# Designing a minibinder against a bacterial HAD family phosphatase

The target is a HAD family phosphatase from bacteria: MKKRLGLLLVDFDGVMSNSRFYETDALEDREFSDKAKEFIFSQENTVVLNSWMRGAICYQEVHRLAEQAKGLSAKRLDHLLHQSVINMDLNKLMLSYVKYLRENGVTVGLFTNNMDVFDSISRYHFNLDKYFNHIYSSSAYGQLKLENDTIIRKVIDDTHVHIDEVALVDDSQSSFDTATKYGIATFLYRNYKESQVEFETWIEKNYSLTD

The starting minibinder: HHFFSSLSSLSKKERKAIIEELLEALSKSGGHIHQIKFYIYVLRQILDDNDFDEDDEEFLADVLEQLLQLLRDIFERQRRNRRRSRDDDRDRHH

Folding the sequences together gives this model.
């Protein structure tokens, strides 16, 4: 017998967005953009990156440290980050599906590891509060989204759902594995072309959306 | 809202490709009620937000009618199954 879908949690980067951090179409900035992406998301920078995603440091500090470590201009990094964030493409069919689900009585939340520029710029630039009942960003909660069950407990308290009424859609294998350990049914999303129809089918096969 | 207007920014080729992929998936599986309802929801947004020539408008209207008919067929199947279950229960009492 199918359970009610009480809450859908949706990852932002790689599911709702094309995740183009520090990317640019400007030819004069291409080499700098490549160096920025290579370093900011490198294994060498993981401690800084995780501190940023926890909200422990601001983007200015991240960029100051990158300038110290690699000579990457902090001023250029600031500009590149902000431009790349506002120029992201949102997943139009997933946005439509979220709206459809909400109109059918499903509560929908964003569930993302993100940082101060998401909270201050992306959230308002894309008007995300209009589409999602709740937004759970790691930086707003002081920890990564799945490093323990603290944010999941908050999610359940906010929505008054049972854990078996919760589904997660996420593009990360590690998020899939961890959420499954917490008892959250999870769909591994590859990209729009491969996954959207499969995700819709998975929802309908596993959950009741009546009424 | 900006959310719904984002589908109207798709090119004619992109819209047709998406619709054809959705129809192919539905024809193979027979589709699910909410999946069909969602595609109707999407098609109505595309039709509301775009100007079309006669051939495109006729094609999309035909697709919409096929989806509505598929939905009616599913509801009728469900109604027949309930009648069979009731008839089986009556036979058990004899």
């Amino acid at each position: 017998m199918k359970k009610r879908l009480g809450l859908l949690l949706v990852d932002f980067d790689g599911v709702m967005s094309n995740s183009r951090f520090y990317e640019t179409d400007a030819l004069e900035d291409r080499e700098f953009s490549d160096k920025a992406k290579e370093f900011i998301f490198s294994q060498e920078n993981t401690v800084v990156l995780n501190s940023w995603m926890r909200g422990a440091i601001c983007y200015q500090e991240v960029h100051r440290l990158a300038e110290q470590a690699k000579g990457l201009s902090a001023k250029r990094l600031d500009h590149l980050l902000h431009q790349s964030v506002i120029n992201m493409d949102l997943n139009k069919l997933m946005l439509s599906y979220v709206k459809y689900l909400r109109e059918n009585g499903v509560t929908v939340g964003l569930f993302t590891n993100n940082m101060d520029v998401f909270d201050s710029i992306s959230r308002y630039h894309f008007n995300l509060d209009k589409y999602f009942n709740h937004i759970y960003s790691s930086s707003a909660y002081g920890q990564l989204k799945l490093e323990n069950d603290t944010i999941i407990r908050k999610v359940i308290d906010d929505t008054h759902v049972h854990i078996d009424e919760v589904a997660l859609v996420d593009d990360s294998q590690s998020s899939f594995d961890t959420a499954t350990k917490y008892g959250i049914a999870t769909f591994l999303y590859r990209n729009y072309k491969e996954s959207q129809v499969e995700f819709e089918t998975w929802i309908e096969k596993n959950y009741s959306l009546t009424d | 809202h900006h959310f719904f207007s984002s589908l109207s920014s798709l090119s004619k080729k992109e819209r047709k490709a998406i619709i054809e992929e959705l129809l192919e998936a539905l024809s193979k599986s027979g589709g699910h009620i909410h999946q069909i309802k969602f595609y109707i929801y999407v098609l109505r947004q595309i039709l509301d937000d775009n100007d079309f020539d006669e051939d495109d408008e006729e094609f999309l209207a035909d697709v919409l009618e096929q989806l509505l008919q598929l939905l009616r067929d599913i509801f009728e199947r469900q109604r027949r199954n309930r009648r069979r279950s009731r008839d089986d229960d009556r036979d058990r009492h004899h």

All structures and effects on binding described here are inferred by computation, and none has been observed in an experiment.

## The binder's N-terminal loop

What does F3L do near the start of the binder chain? Predicted binding is essentially unchanged, so the starting design remains the parent, the design on which the next mutant is built. F3 rests against the target's L95, whereas the smaller leucine finds no lasting partner. Elsewhere, the binder's Q35 settles against the target's T201. The aromatic ring appears dispensable in this setting.

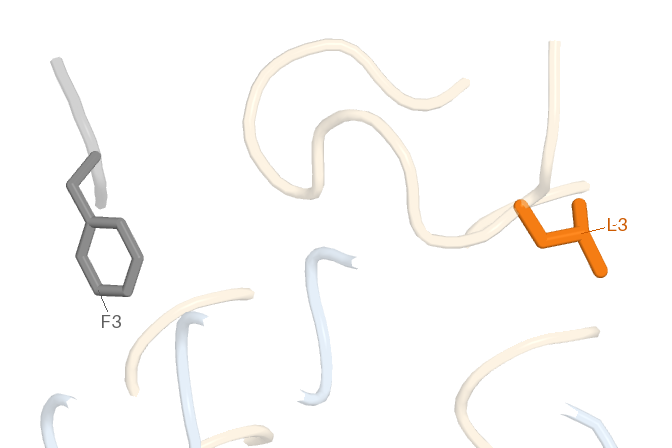
F3L, with the old side chain in gray and the new one in orange; target residues, blue in the close-ups, are too distant to appear here. The close-ups each come from a single predicted structure, whose polar contacts are dashed; some don't hold up in repeat predictions, and the text doesn't count them.

How does S6P, further along the same loop, fare? This mutant is expected to be a stronger binder and becomes the parent. The serine has no stable contact, but proline nestles against the target's L95, S96 and Y131. The binder shifts, bringing its A25 onto the target's V197, while its H32 leaves the target's K205 and its Y39 loses a hydrogen bond to the target's E200. Proline offers a nonpolar ring and restricts the backbone, and either property could help seat the loop on this partly hydrophobic patch.

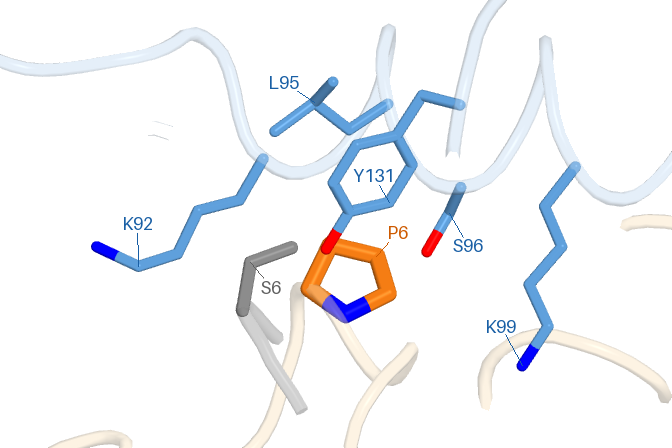
S6P beside the target's K92, L95, S96, K99 and Y131.

What if that position takes methionine, in P6M? The modelled interface deteriorates, and proline stays. Methionine lies against the target's K92 instead of L95, S96 and Y131, and a new hydrogen bond from the binder's Q35 to the target's E200 does not make up the difference. Since neither serine nor methionine holds the patch, proline's compact, rigid shape probably matters more than hydrophobicity alone.

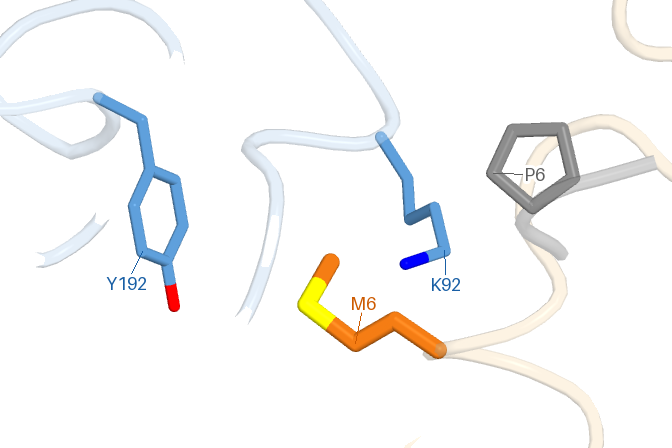
P6M with the target's K92 and Y192.

## The binder's helix 2

What follows from shortening a side chain early in helix 2 with Q35A? The mutant is a far poorer predicted binder and is set aside. Both residues make a backbone hydrogen bond to the target's E204, so the local contacts do not explain the loss. Glutamine hydrogen bonds to the target's T201 or E200 in related models, suggesting a polar role that alanine cannot fill. The binder's E14 also ends up near the target's D89, where like charges may repel.

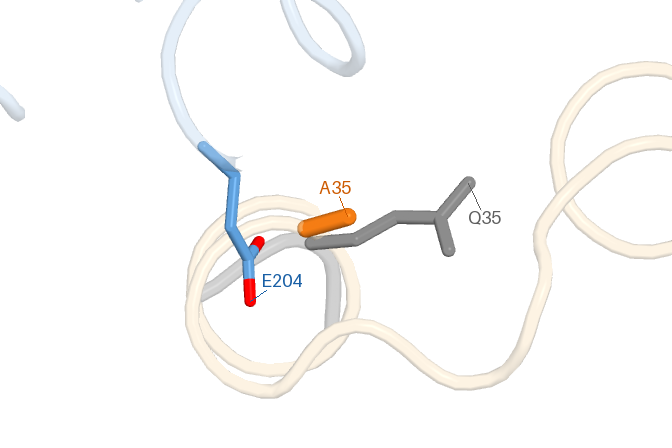
Q35A next to the target's E204.

How does K37R, an exchange of positive residues in this helix, turn out? It is expected to hurt, and the parent keeps lysine. Either side chain leans on the target's Y100. Arginine's broader, flatter tip may fit less comfortably, but the contacts show no clear cause.

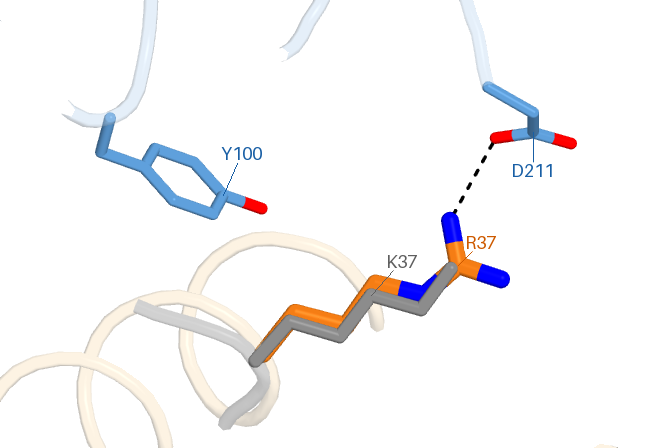
K37R with the target's Y100 and D211.

What is the effect of Y41D, one helical turn further on? The replacement is predicted to be damaging and is dropped. Y41 lies against the target's K99, Y100 and E103 and hydrogen bonds to E103. Aspartate keeps none of these contacts, and the binder adopts a different pose. The short acid lacks the ring's reach and surface, and its charge would probably be unwelcome near the target's E103.

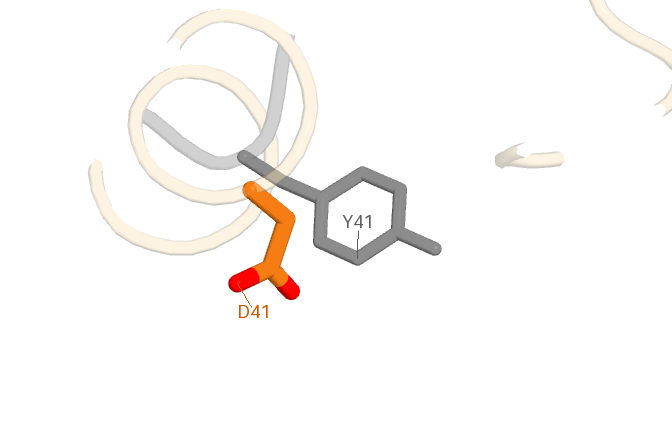
Y41D, with no target residue near enough to be drawn.

What about F38M, on the same face of the helix? This mutant is expected to be a weaker binder, so phenylalanine is retained. F38 sits among the target's S96, Y97, Y100 and E200, while methionine makes no persistent contact and the binder docks differently. Both are hydrophobic, which suggests that this tyrosine-lined site prefers a flat, rigid ring to a flexible chain.

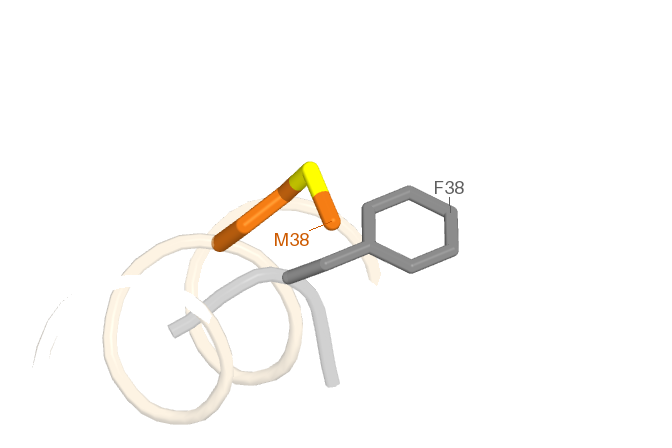
F38M, with no target residue within drawing distance.

## Serines of the N-terminal loop

What happens when S8E adds a negative charge to the loop? The replacement is predicted to be tolerated, with no clear gain, and is not carried forward. Neither residue engages the target in a sustained way. Elsewhere, the binder's E14 and E21 meet the target's K92 and L93, respectively, and its A25 leaves the target's V197, with little apparent net effect.

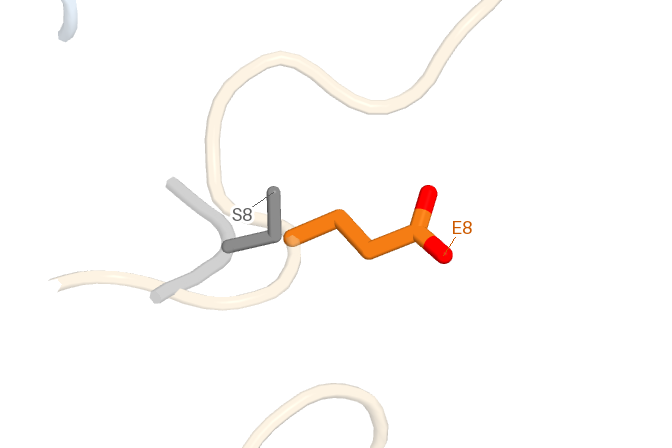
S8E, with no target residue close enough to show.

And what does a negative charge do closer to the N terminus, in S5D? The modelled interface improves, and the parent now carries S5D/S6P. Like serine, aspartate only grazes the target's K99 and Y131, so direct contacts do not account for the gain. The visible changes are in the binder's helix 1, where E21 forms a salt bridge with the target's K193 and K28 takes over from A25 against the target's V197. Longer-range attraction between the new acid and the target's K99 may also contribute.

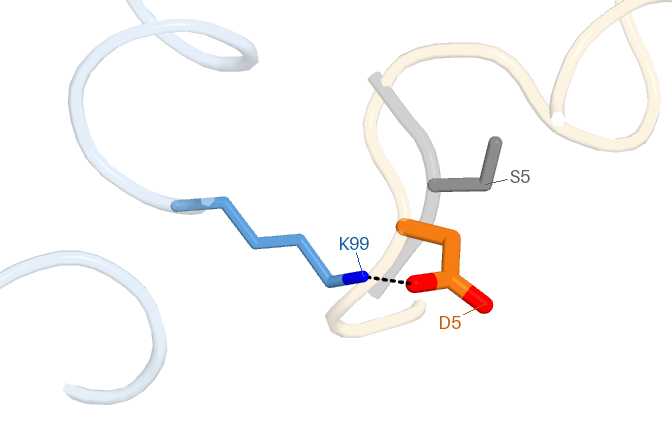
S5D near the target's K99.

## Ring side chains of helix 2

How does the new parent respond to H34R, near the start of helix 2? The mutant is expected to be a much weaker binder and is discarded. H34 hydrogen bonds to the target's Y100, makes a backbone hydrogen bond to its E204 and touches its L209. With arginine, the binder cannot be placed on the target with any certainty. A compact polar ring plausibly suits this spot better than a long, charged chain.

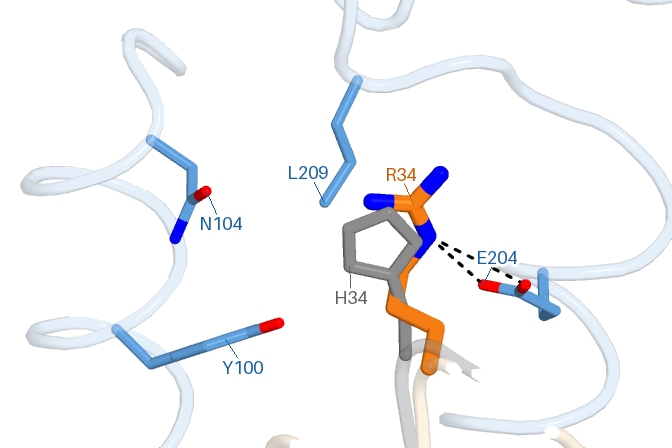
H34R among the target's Y100, N104, E204 and L209.

What does adding a hydroxyl group through F38Y do? It is predicted to be severely damaging, and F38 stays. The contacts with the target's S96, Y97, Y100 and E200 disappear as the binder takes up another pose. Tyrosine keeps the ring, so aromatic character is evidently not enough. Together with F38M, this suggests a site that fits phenylalanine closely and has no room or partner for a polar tip.

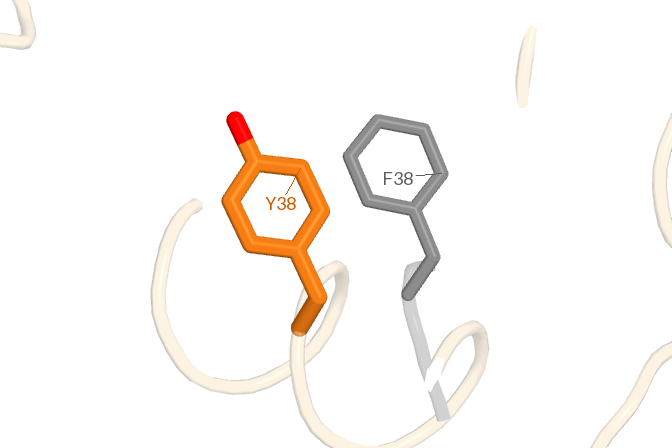
F38Y, with the target's residues too far away to be drawn.

## The N-terminal loop and the later part of helix 2

What comes of F4N, which puts a small polar residue in the loop? The mutant is a poorer predicted binder and is not kept. F4 rests on the target's K130, whereas asparagine makes a backbone hydrogen bond to the target's Y131 instead. The binder's L7 gains contact with the target's S96, but its E21 packs less closely with the target's K193. A ring against lysine's hydrocarbon stem may be worth more than the new bond.

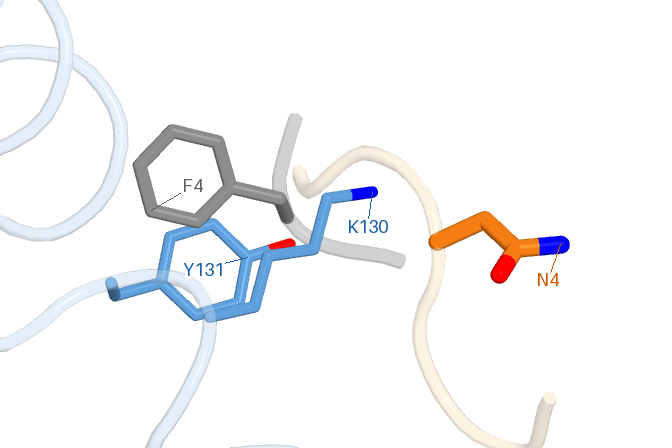
F4N with the target's K130 and Y131.

How does H2D, almost at the tip of the chain, fare? It is expected to hurt, leaving the parent unchanged. Neither residue has a lasting target contact, so the effect seems indirect. In helix 1, the binder's E21 loses its salt bridge to the target's K193, and A25 replaces K28 against the target's V197. This reverses the rearrangement seen with S5D and suggests that negative charge is not useful everywhere in the loop.

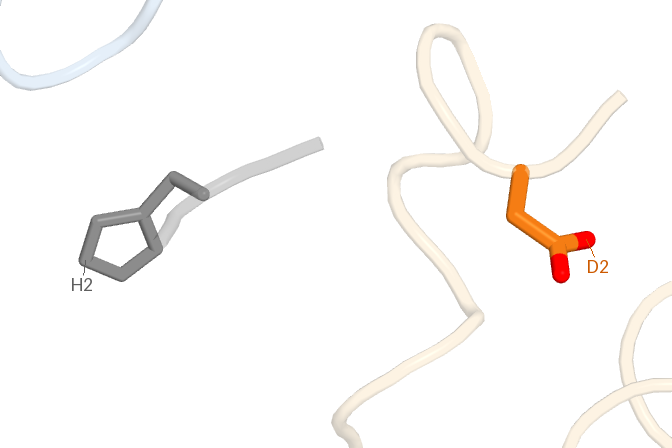
H2D, with no target residue close enough to appear.

What does Q45W do further along helix 2? The modelled interface deteriorates sharply, so glutamine remains. Q45 just brushes the target's K99, and tryptophan finds no stable partner. Meanwhile, the binder's I18 and V42 both leave the target's L93, and its E21 no longer packs against the target's K193. The bulky ring may disturb how both helices sit, even from the edge of the interface.

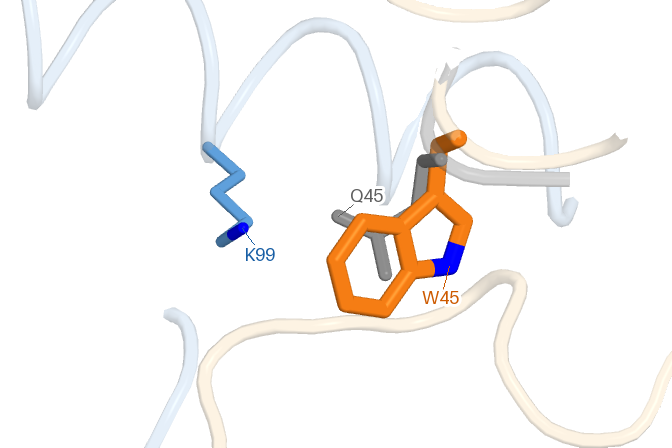
Q45W near the target's K99.

Back in the loop, what is the result of L7K? This mutant is expected to be a weaker binder and is passed over. Leucine lies against the target's K92, but lysine loses that contact, perhaps because the two positive charges repel. The binder shifts: its F4 leaves the target's K130 and its P6 leaves the target's L95 and S96, although its F3 now reaches S96. One replacement thus seems to unseat its neighbours too.

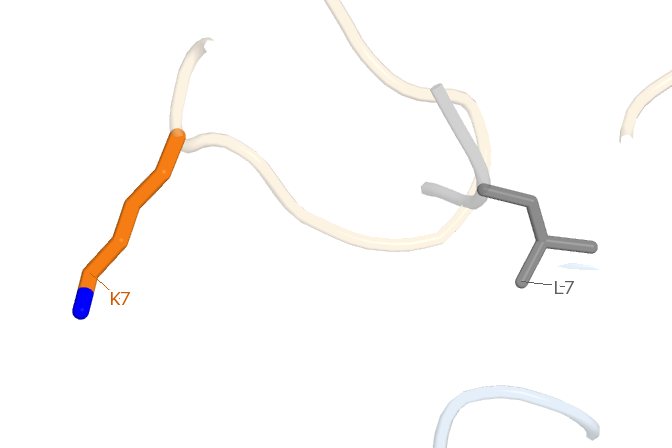
L7K, with no target residue in drawing range.

## Helix 1 and the loop before helix 2

What happens when E21Y trades a charge for a ring in helix 1? Predicted binding stays about level, and the parent keeps glutamate. The salt bridge to the target's K193 is lost, but tyrosine spreads over the target's L93, Q196, V197 and E200 and hydrogen bonds to E200. Other contacts reshuffle, with the binder's E24 reaching the target's V197 and its V42 leaving L93. The gains and losses appear to cancel.

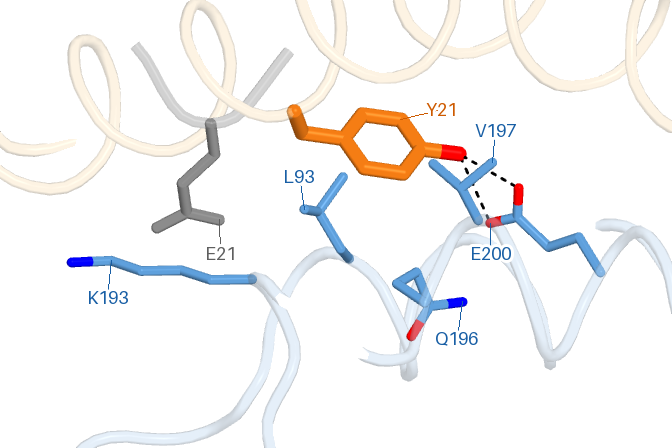
E21Y among the target's L93, K193, Q196, V197 and E200.

How does H32N, just ahead of helix 2, turn out? The mutant is a poorer predicted binder, and histidine is retained. Both residues touch the target's E204, so the local contact offers no explanation. The binder's H34 gains a hydrogen bond to the target's Y97, but its E21 and K28 lose their hold on the target's K193 and V197. As with H2D, the cost may lie in helix 1.

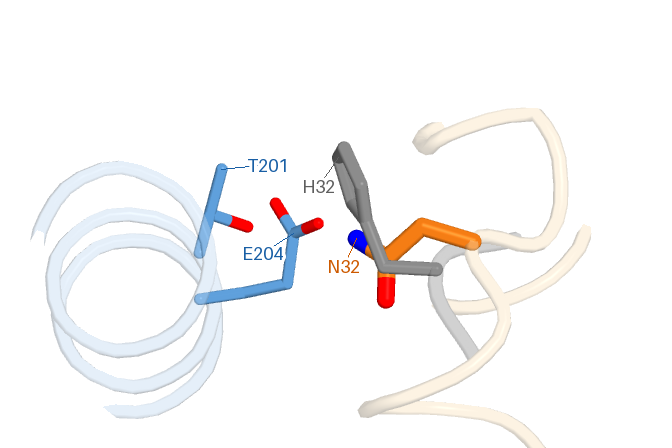
H32N beside the target's T201 and E204.

## The whole interface

The best design carries S5D/S6P and is a far better predicted binder than the start, with a confidently modelled interface: HHFFDPLSSLSKKERKAIIEELLEALSKSGGHIHQIKFYIYVLRQILDDNDFDEDDEEFLADVLEQLLQLLRDIFERQRRNRRRSRDDDRDRHH

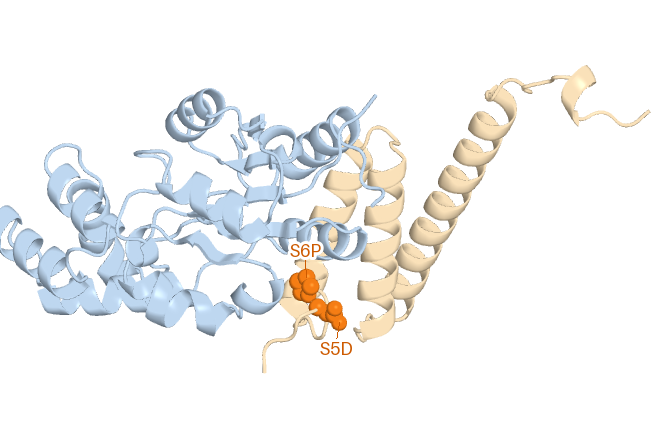
The final complex, with the target in pale blue, the binder in pale orange and the side chains of S5D/S6P as orange spheres.

The predictions favor a binder anchored by helix 2 around the target's Y100. They prefer histidine at binder position 34, glutamine at 35, lysine at 37, phenylalanine at 38 and tyrosine at 41. Even close relatives, such as arginine at 37 or tyrosine at 38, are expected to hurt.

In the binder's N-terminal loop, the models favor an aromatic ring at 4, aspartate at 5, proline at 6 against the target's L95 and Y131, and leucine at 7 against the target's K92. Binder position 21 accepts either a salt-bridging glutamate or a broadly packing tyrosine, while 32 does better with histidine than with asparagine. The predictions argue against an acid at binder position 2 or 41, lysine at 7, arginine at 34, alanine at 35, flexible methionine at 6 or 38, and a bulky ring at 45.